Researcher: The target is the DUF3558 domain-containing protein from Rhodococcus triatomae: MRAWGIVASTCAAVLVSGCSAGGQEGNSPFASPSSTSEIRKPRLTDLSARPDVIFDPCMDIPDDALRAAGLEPSTRSFEDVSSSDRTFLICAYRPGPRGMYVNIGSSNSTYDEYVAKESESELHEYDIDGRRAVTKHVGSRGGNCILTVETSYGTLGVTRDLFDSELPREQSCDGIDDMARIFLSHLPEGA

The starting nanobody, numbered sequentially along its chain, is: QVQLVESGGGSVQAGGSLRLSCAASGSNFSFRSMGWYRQAPGKQRELVAAINFDGITDYADFVKGRFTISRDNAKNTVYLQMNSLKPEDTAVYYCKAVRPILFGLDELLDYWGQGTQVTVSS

Modeller: All structures and binding outcomes here are computer predictions, not measurements.

Researcher: What do R32→H, F103→L and E107→D do to the nanobody?

Modeller: It is predicted to bind far worse, with no reliable pose. In the parent, binder R32 forms a salt bridge with target D161, F103 lies against target G105, T148 and G157, and E107 has no steady partner. Losing the charge or the aromatic ring could explain it.

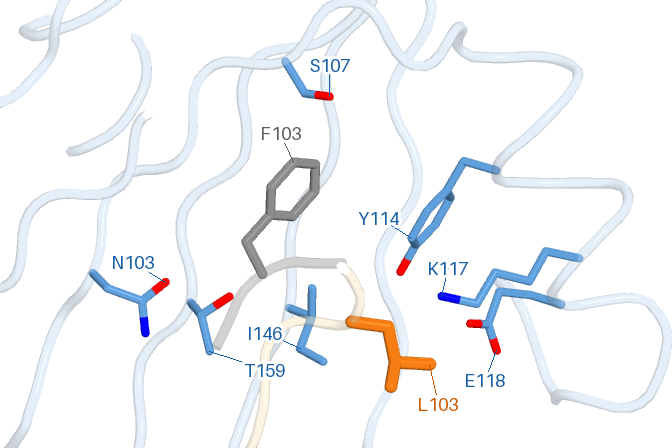
F103→L overlaid on the parent's pose near target N103, I146 and T159, with the old side chain gray, the new orange and target residues blue. Throughout, dashed lines are the polar contacts of just the one model drawn; a bond that most other predictions lack is treated as absent in the text.

Researcher: What about I101→P with L108→F?

Modeller: The predicted effect is positive, making this the parent. Proline keeps isoleucine's backbone hydrogen bond to target N103 and contacts with V138 and T159, but gives up N144 and I146. Binder F108 reaches target V138, where leucine had no steady contact. Either a stiffer loop or the added packing may help.

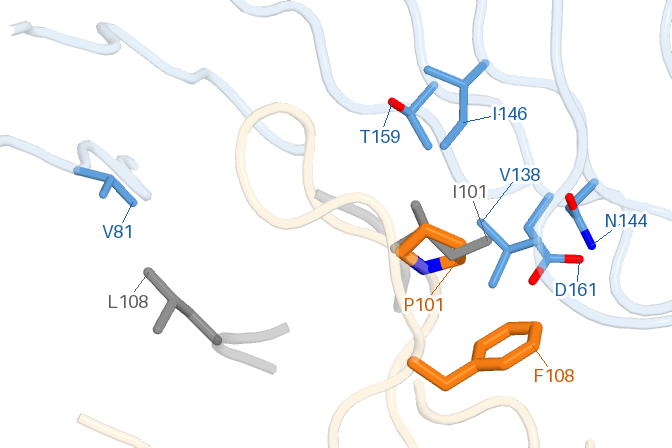
I101→P and L108→F near target V138, I146 and T159.

Researcher: And N28→L with G104→I?

Modeller: The pair is predicted to be harmful. Binder position 28 loosens its contact with target S77, while isoleucine meets target V81, F88 and I90, where glycine made little contact. These contacts don't clearly explain the decline.

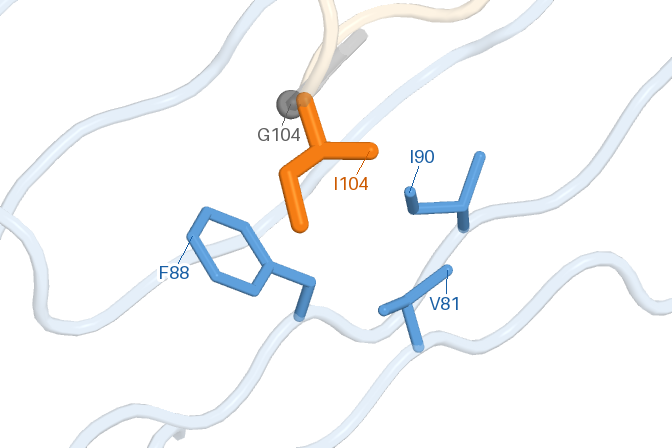
G104→I beside target V81, F88 and I90.

Researcher: How do P101→D, F103→V and F108→L fare?

Modeller: The predicted effect is strongly negative, and the pose is uncertain. The parent's rings cover target V138, T159 and F88, among others. A charge and smaller side chains probably suit that largely nonpolar surface poorly.

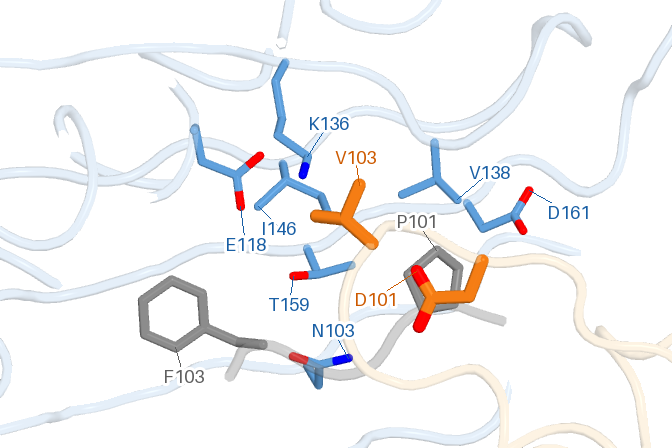
F103→V and P101→D overlaid on the parent's pose near target N103, V138 and T159.

Researcher: Next, D54→L, D106→Y and E107→I?

Modeller: That variant is predicted to bind far worse and cannot be placed reliably. Binder D54 and E107 only graze the target, but D106 hydrogen-bonds to target Y114 and pairs with K136, making its replacement the likeliest cause.

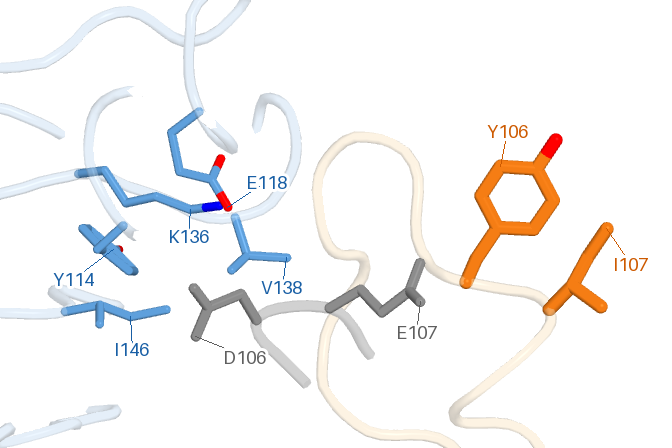
D106→Y and E107→I overlaid on the parent's pose near target Y114, K136 and V138.

Researcher: What happens with S30→R and R32→T?

Modeller: They are predicted to be very harmful. Both positions lose contact with target F163, the salt bridge to target D161 disappears, and the binder shifts. An arginine at 30 apparently cannot stand in for the one at 32.

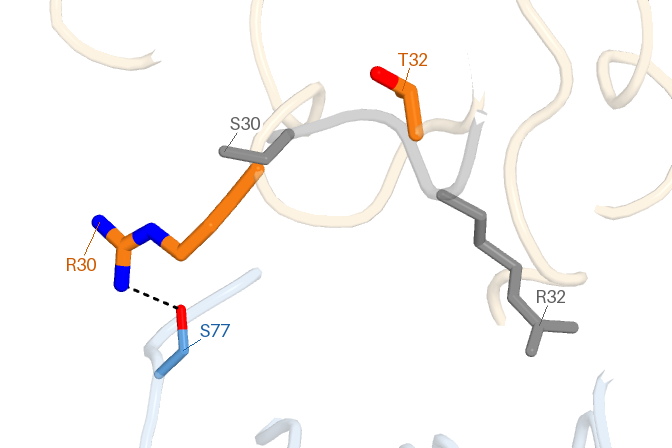
R32→T and S30→R near target S77, with the parent overlaid on the new pose.

Researcher: And R32→S, P101→L and F103→Q?

Modeller: The design is predicted to bind far worse, with no dependable pose. It removes the charge facing target D161, the proline against target V138 and the aromatic ring over target G105, so the causes can't be separated.

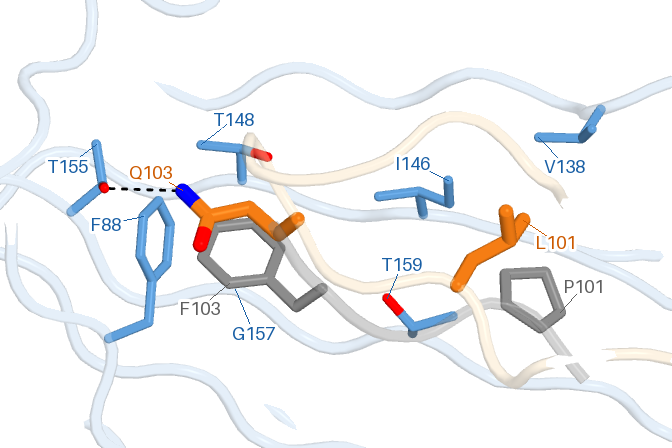
F103→Q and P101→L near target F88, V138 and T148.

Researcher: What of N28→Y, R99→T and P101→F?

Modeller: The predicted effect is strongly negative, leaving the placement unresolved. In the parent, these positions touch target S77, Y101 and V138, respectively. Threonine may be too short to keep arginine's hydrogen bond, and phenylalanine may crowd proline's site.

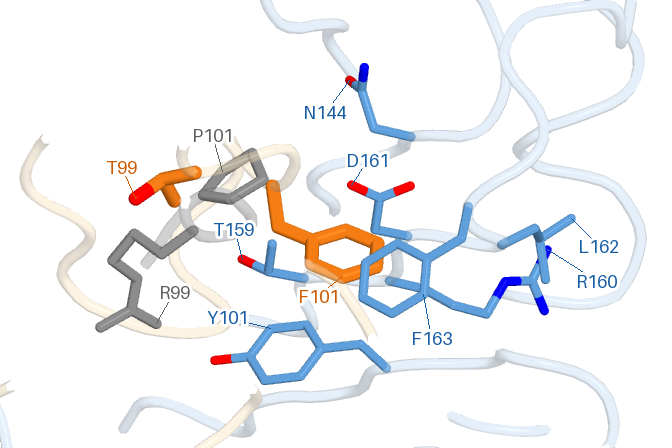
P101→F and R99→T overlaid on the parent's pose near target Y101, T159 and D161.

Researcher: How does the round with N28→D, S30→G and L102→I go?

Modeller: This variant is predicted to bind better and becomes the parent. Binder D28 trades contact with target S77 for a backbone hydrogen bond to R94. Position 30 eases off target F163, and 102 keeps target I90 but leaves N103. Binder D54 also gains hydrogen bonds to target S165. An acid near target R94 and R98 plausibly helps, though it isn't tested alone.

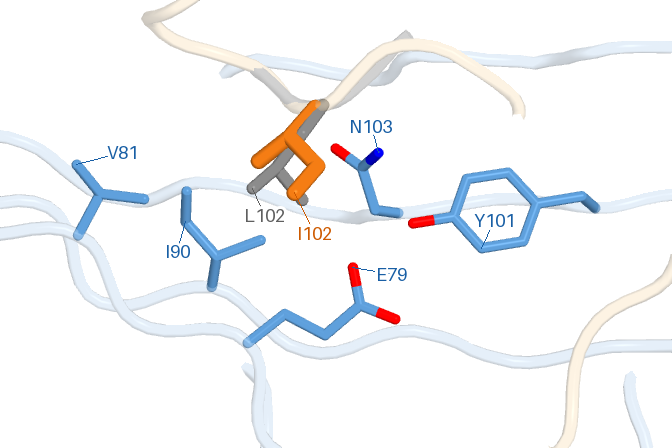
L102→I near target V81, I90 and N103.

Researcher: What about S27→Q, I56→N and F103→E?

Modeller: Together they are predicted to be very harmful. Position 27 loses its backbone hydrogen bond to target R98, and 56 swaps packing against target E166 for a hydrogen bond to S165. Glutamate at 103 bonds to target T159 but loses the backbone bond to N103. Burying a charge in the ring's place is probably costly.

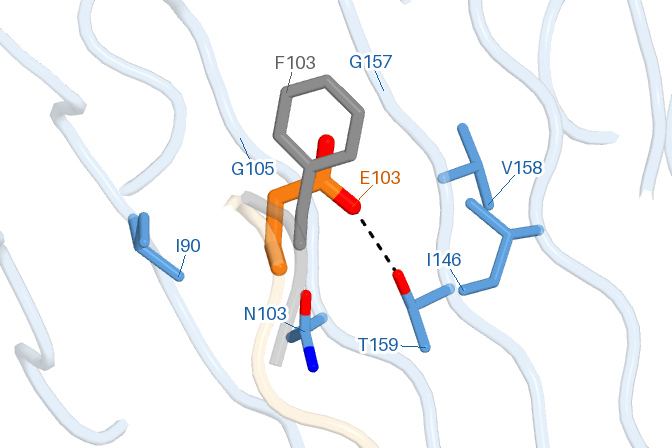
F103→E near target I90, G105, G157 and T159.

Researcher: And G30→N with D106→E?

Modeller: The predicted effect is strongly negative. Asparagine reaches target P95, and glutamate keeps the hydrogen bond to target Y114 while adding a salt bridge to K136. However, binder N76 and P101 lose target R98 and T159, respectively. The contacts don't readily explain so large a drop.

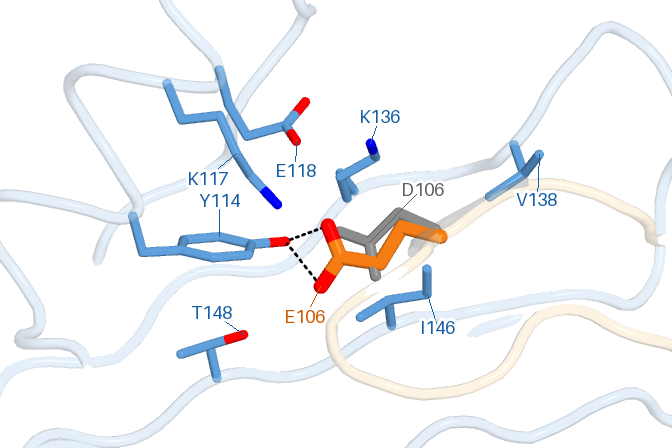
D106→E near target Y114, E118 and K136.

Researcher: What do N52→S, F53→P and F108→L do?

Modeller: The nanobody is predicted to bind far worse, without a trustworthy pose. The parent's N52 hydrogen-bonds to target S165, its F53 rests on target R98, G99 and F163, and its F108 covers target V138. Removing both rings probably sacrifices packing, and proline may distort CDR2.

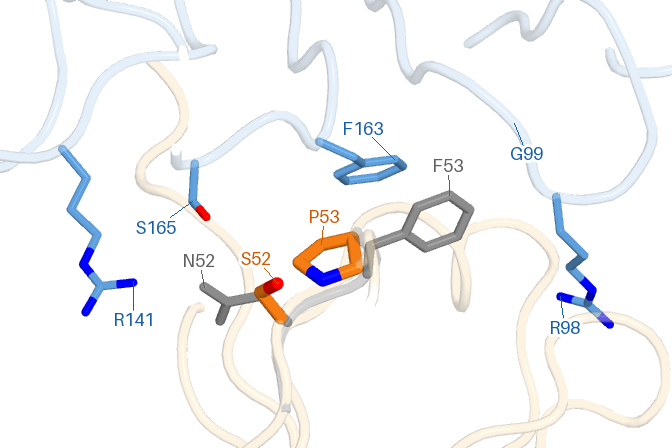
F53→P and N52→S overlaid on the parent's pose near target R98, F163 and S165.

Researcher: Next, R99→V, F103→S and F108→Y?

Modeller: These are predicted to be very harmful, and no clear pose emerges. Valine cannot reproduce arginine's salt bridge to target E79, nor can serine fill the ring's space by target F88 and G105. Tyrosine's effect near target V138 is unknown.

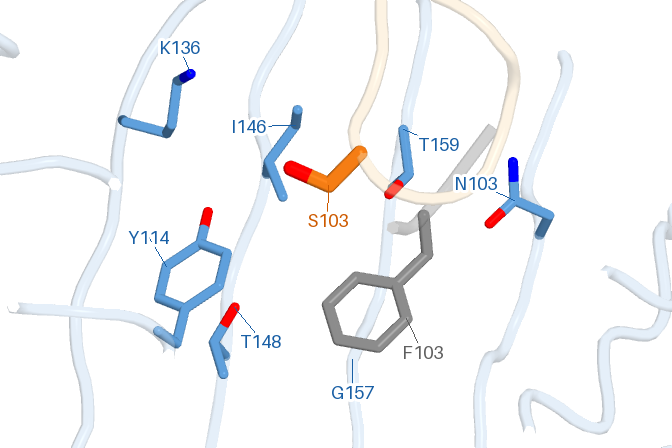
F103→S overlaid on the parent's pose near target N103, T148 and G157.

Researcher: How about R99→P with P100→L?

Modeller: The predicted effect is strongly negative. Position 99 loses its bonds to target E79 and Y101, while 100 keeps target Y101 and F163 but loses D161. The binder shifts, and its D28 loses the bond to target R94, suggesting that this stretch positions other loops too.

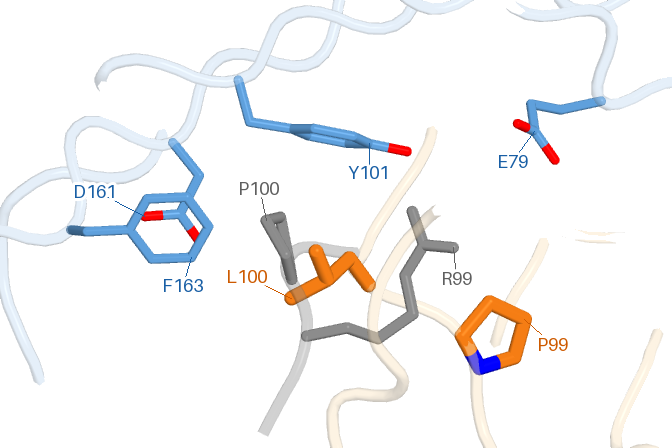
P100→L and R99→P near target E79, Y101, D161 and F163.

Researcher: And S27→Y, S33→T and D110→E?

Modeller: They are predicted to be helpful, giving a new parent. Tyrosine loses serine's backbone bond to target R98 and only brushes R98 and Y101. Threonine now skims target R141, and 110 still has no steady partner. The benefit may be indirect, since binder F29 gains packing against target S77, A92 and Y93.

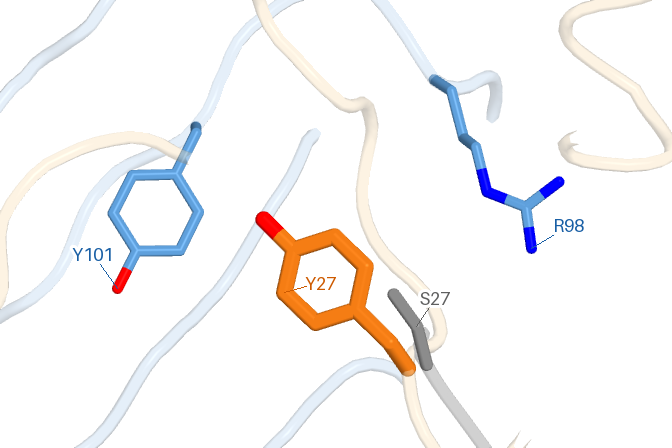
S27→Y near target R98 and Y101.

Researcher: What comes of F53→D with G104→Y?

Modeller: The variant is predicted to bind far worse. Tyrosine keeps glycine's backbone bond to target K117 and adds packing and hydrogen bonds, the latter to target R86 and S109. But position 53 loses target R98 and G99, and binder D28 loses its salt bridges to target R94 and R98. Those losses seem to outweigh the gains.

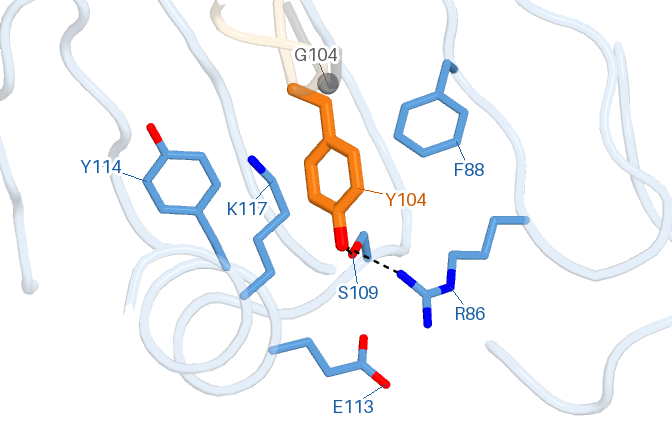
G104→Y near target R86, F88, S109 and K117.

Researcher: What about G30→I, R99→H and F108→V?

Modeller: The predicted effect is strongly negative. Isoleucine adds packing against target R94 and F163, but histidine merely rests on target Y101, without arginine's hydrogen bond or its bridge to E79. Valine loses target V138, and binder D28 and F53 release target R98. Any of these losses may contribute.

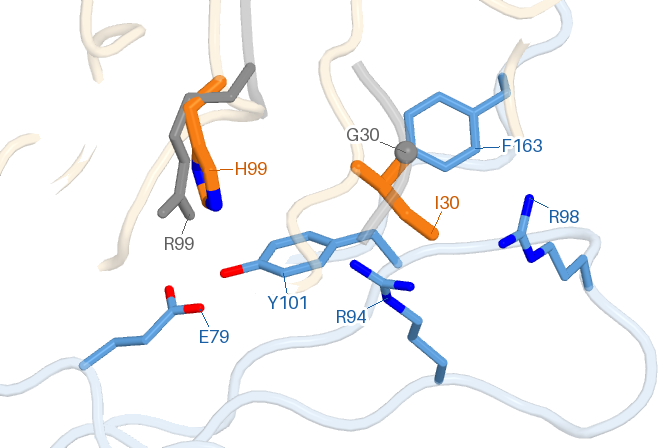
R99→H and G30→I near target E79, R94, Y101 and F163.

Researcher: Which design comes out best?

Modeller: The one carrying the substitutions S27→Y, N28→D, S30→G, S33→T, I101→P, L102→I, L108→F and D110→E. It has a confidently modelled interface and is predicted to bind far better than the start: QVQLVESGGGSVQAGGSLRLSCAASGYDFGFRTMGWYRQAPGKQRELVAAINFDGITDYADFVKGRFTISRDNAKNTVYLQMNSLKPEDTAVYYCKAVRPPIFGLDEFLEYWGQGTQVTVSS

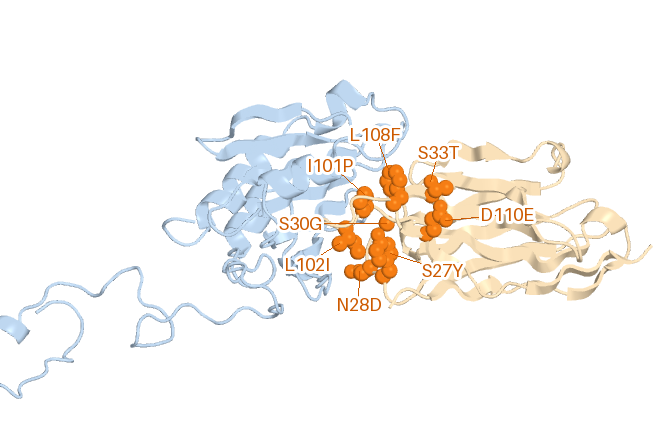
The final complex, with the target pale blue, the binder pale orange and side chains that differ from the start as orange spheres.

Researcher: What does this target want from a binder?

Modeller: The predictions favor matched charges and well-placed rings, though every round combines substitutions, so individual roles are inferred. They favor binder arginines at 32 and 99 facing target D161 and E79, and aspartates at 28, beside target R94 and R98, and at 106, beside target Y114.

For packing, they favor binder prolines at 100 and 101 and four phenylalanines: 103 over target G105 and G157, 53 against target R98 and F163, 29 by target A92 and Y93, and 108 on target V138.

They argue against removing those arginines, making binder 103 smaller or polar, or replacing the ring at 53. Variants enlarging binder G104 or D106 are also predicted to bind worse, even when they gain contacts, so new contacts need weighing against what the rest of the interface loses.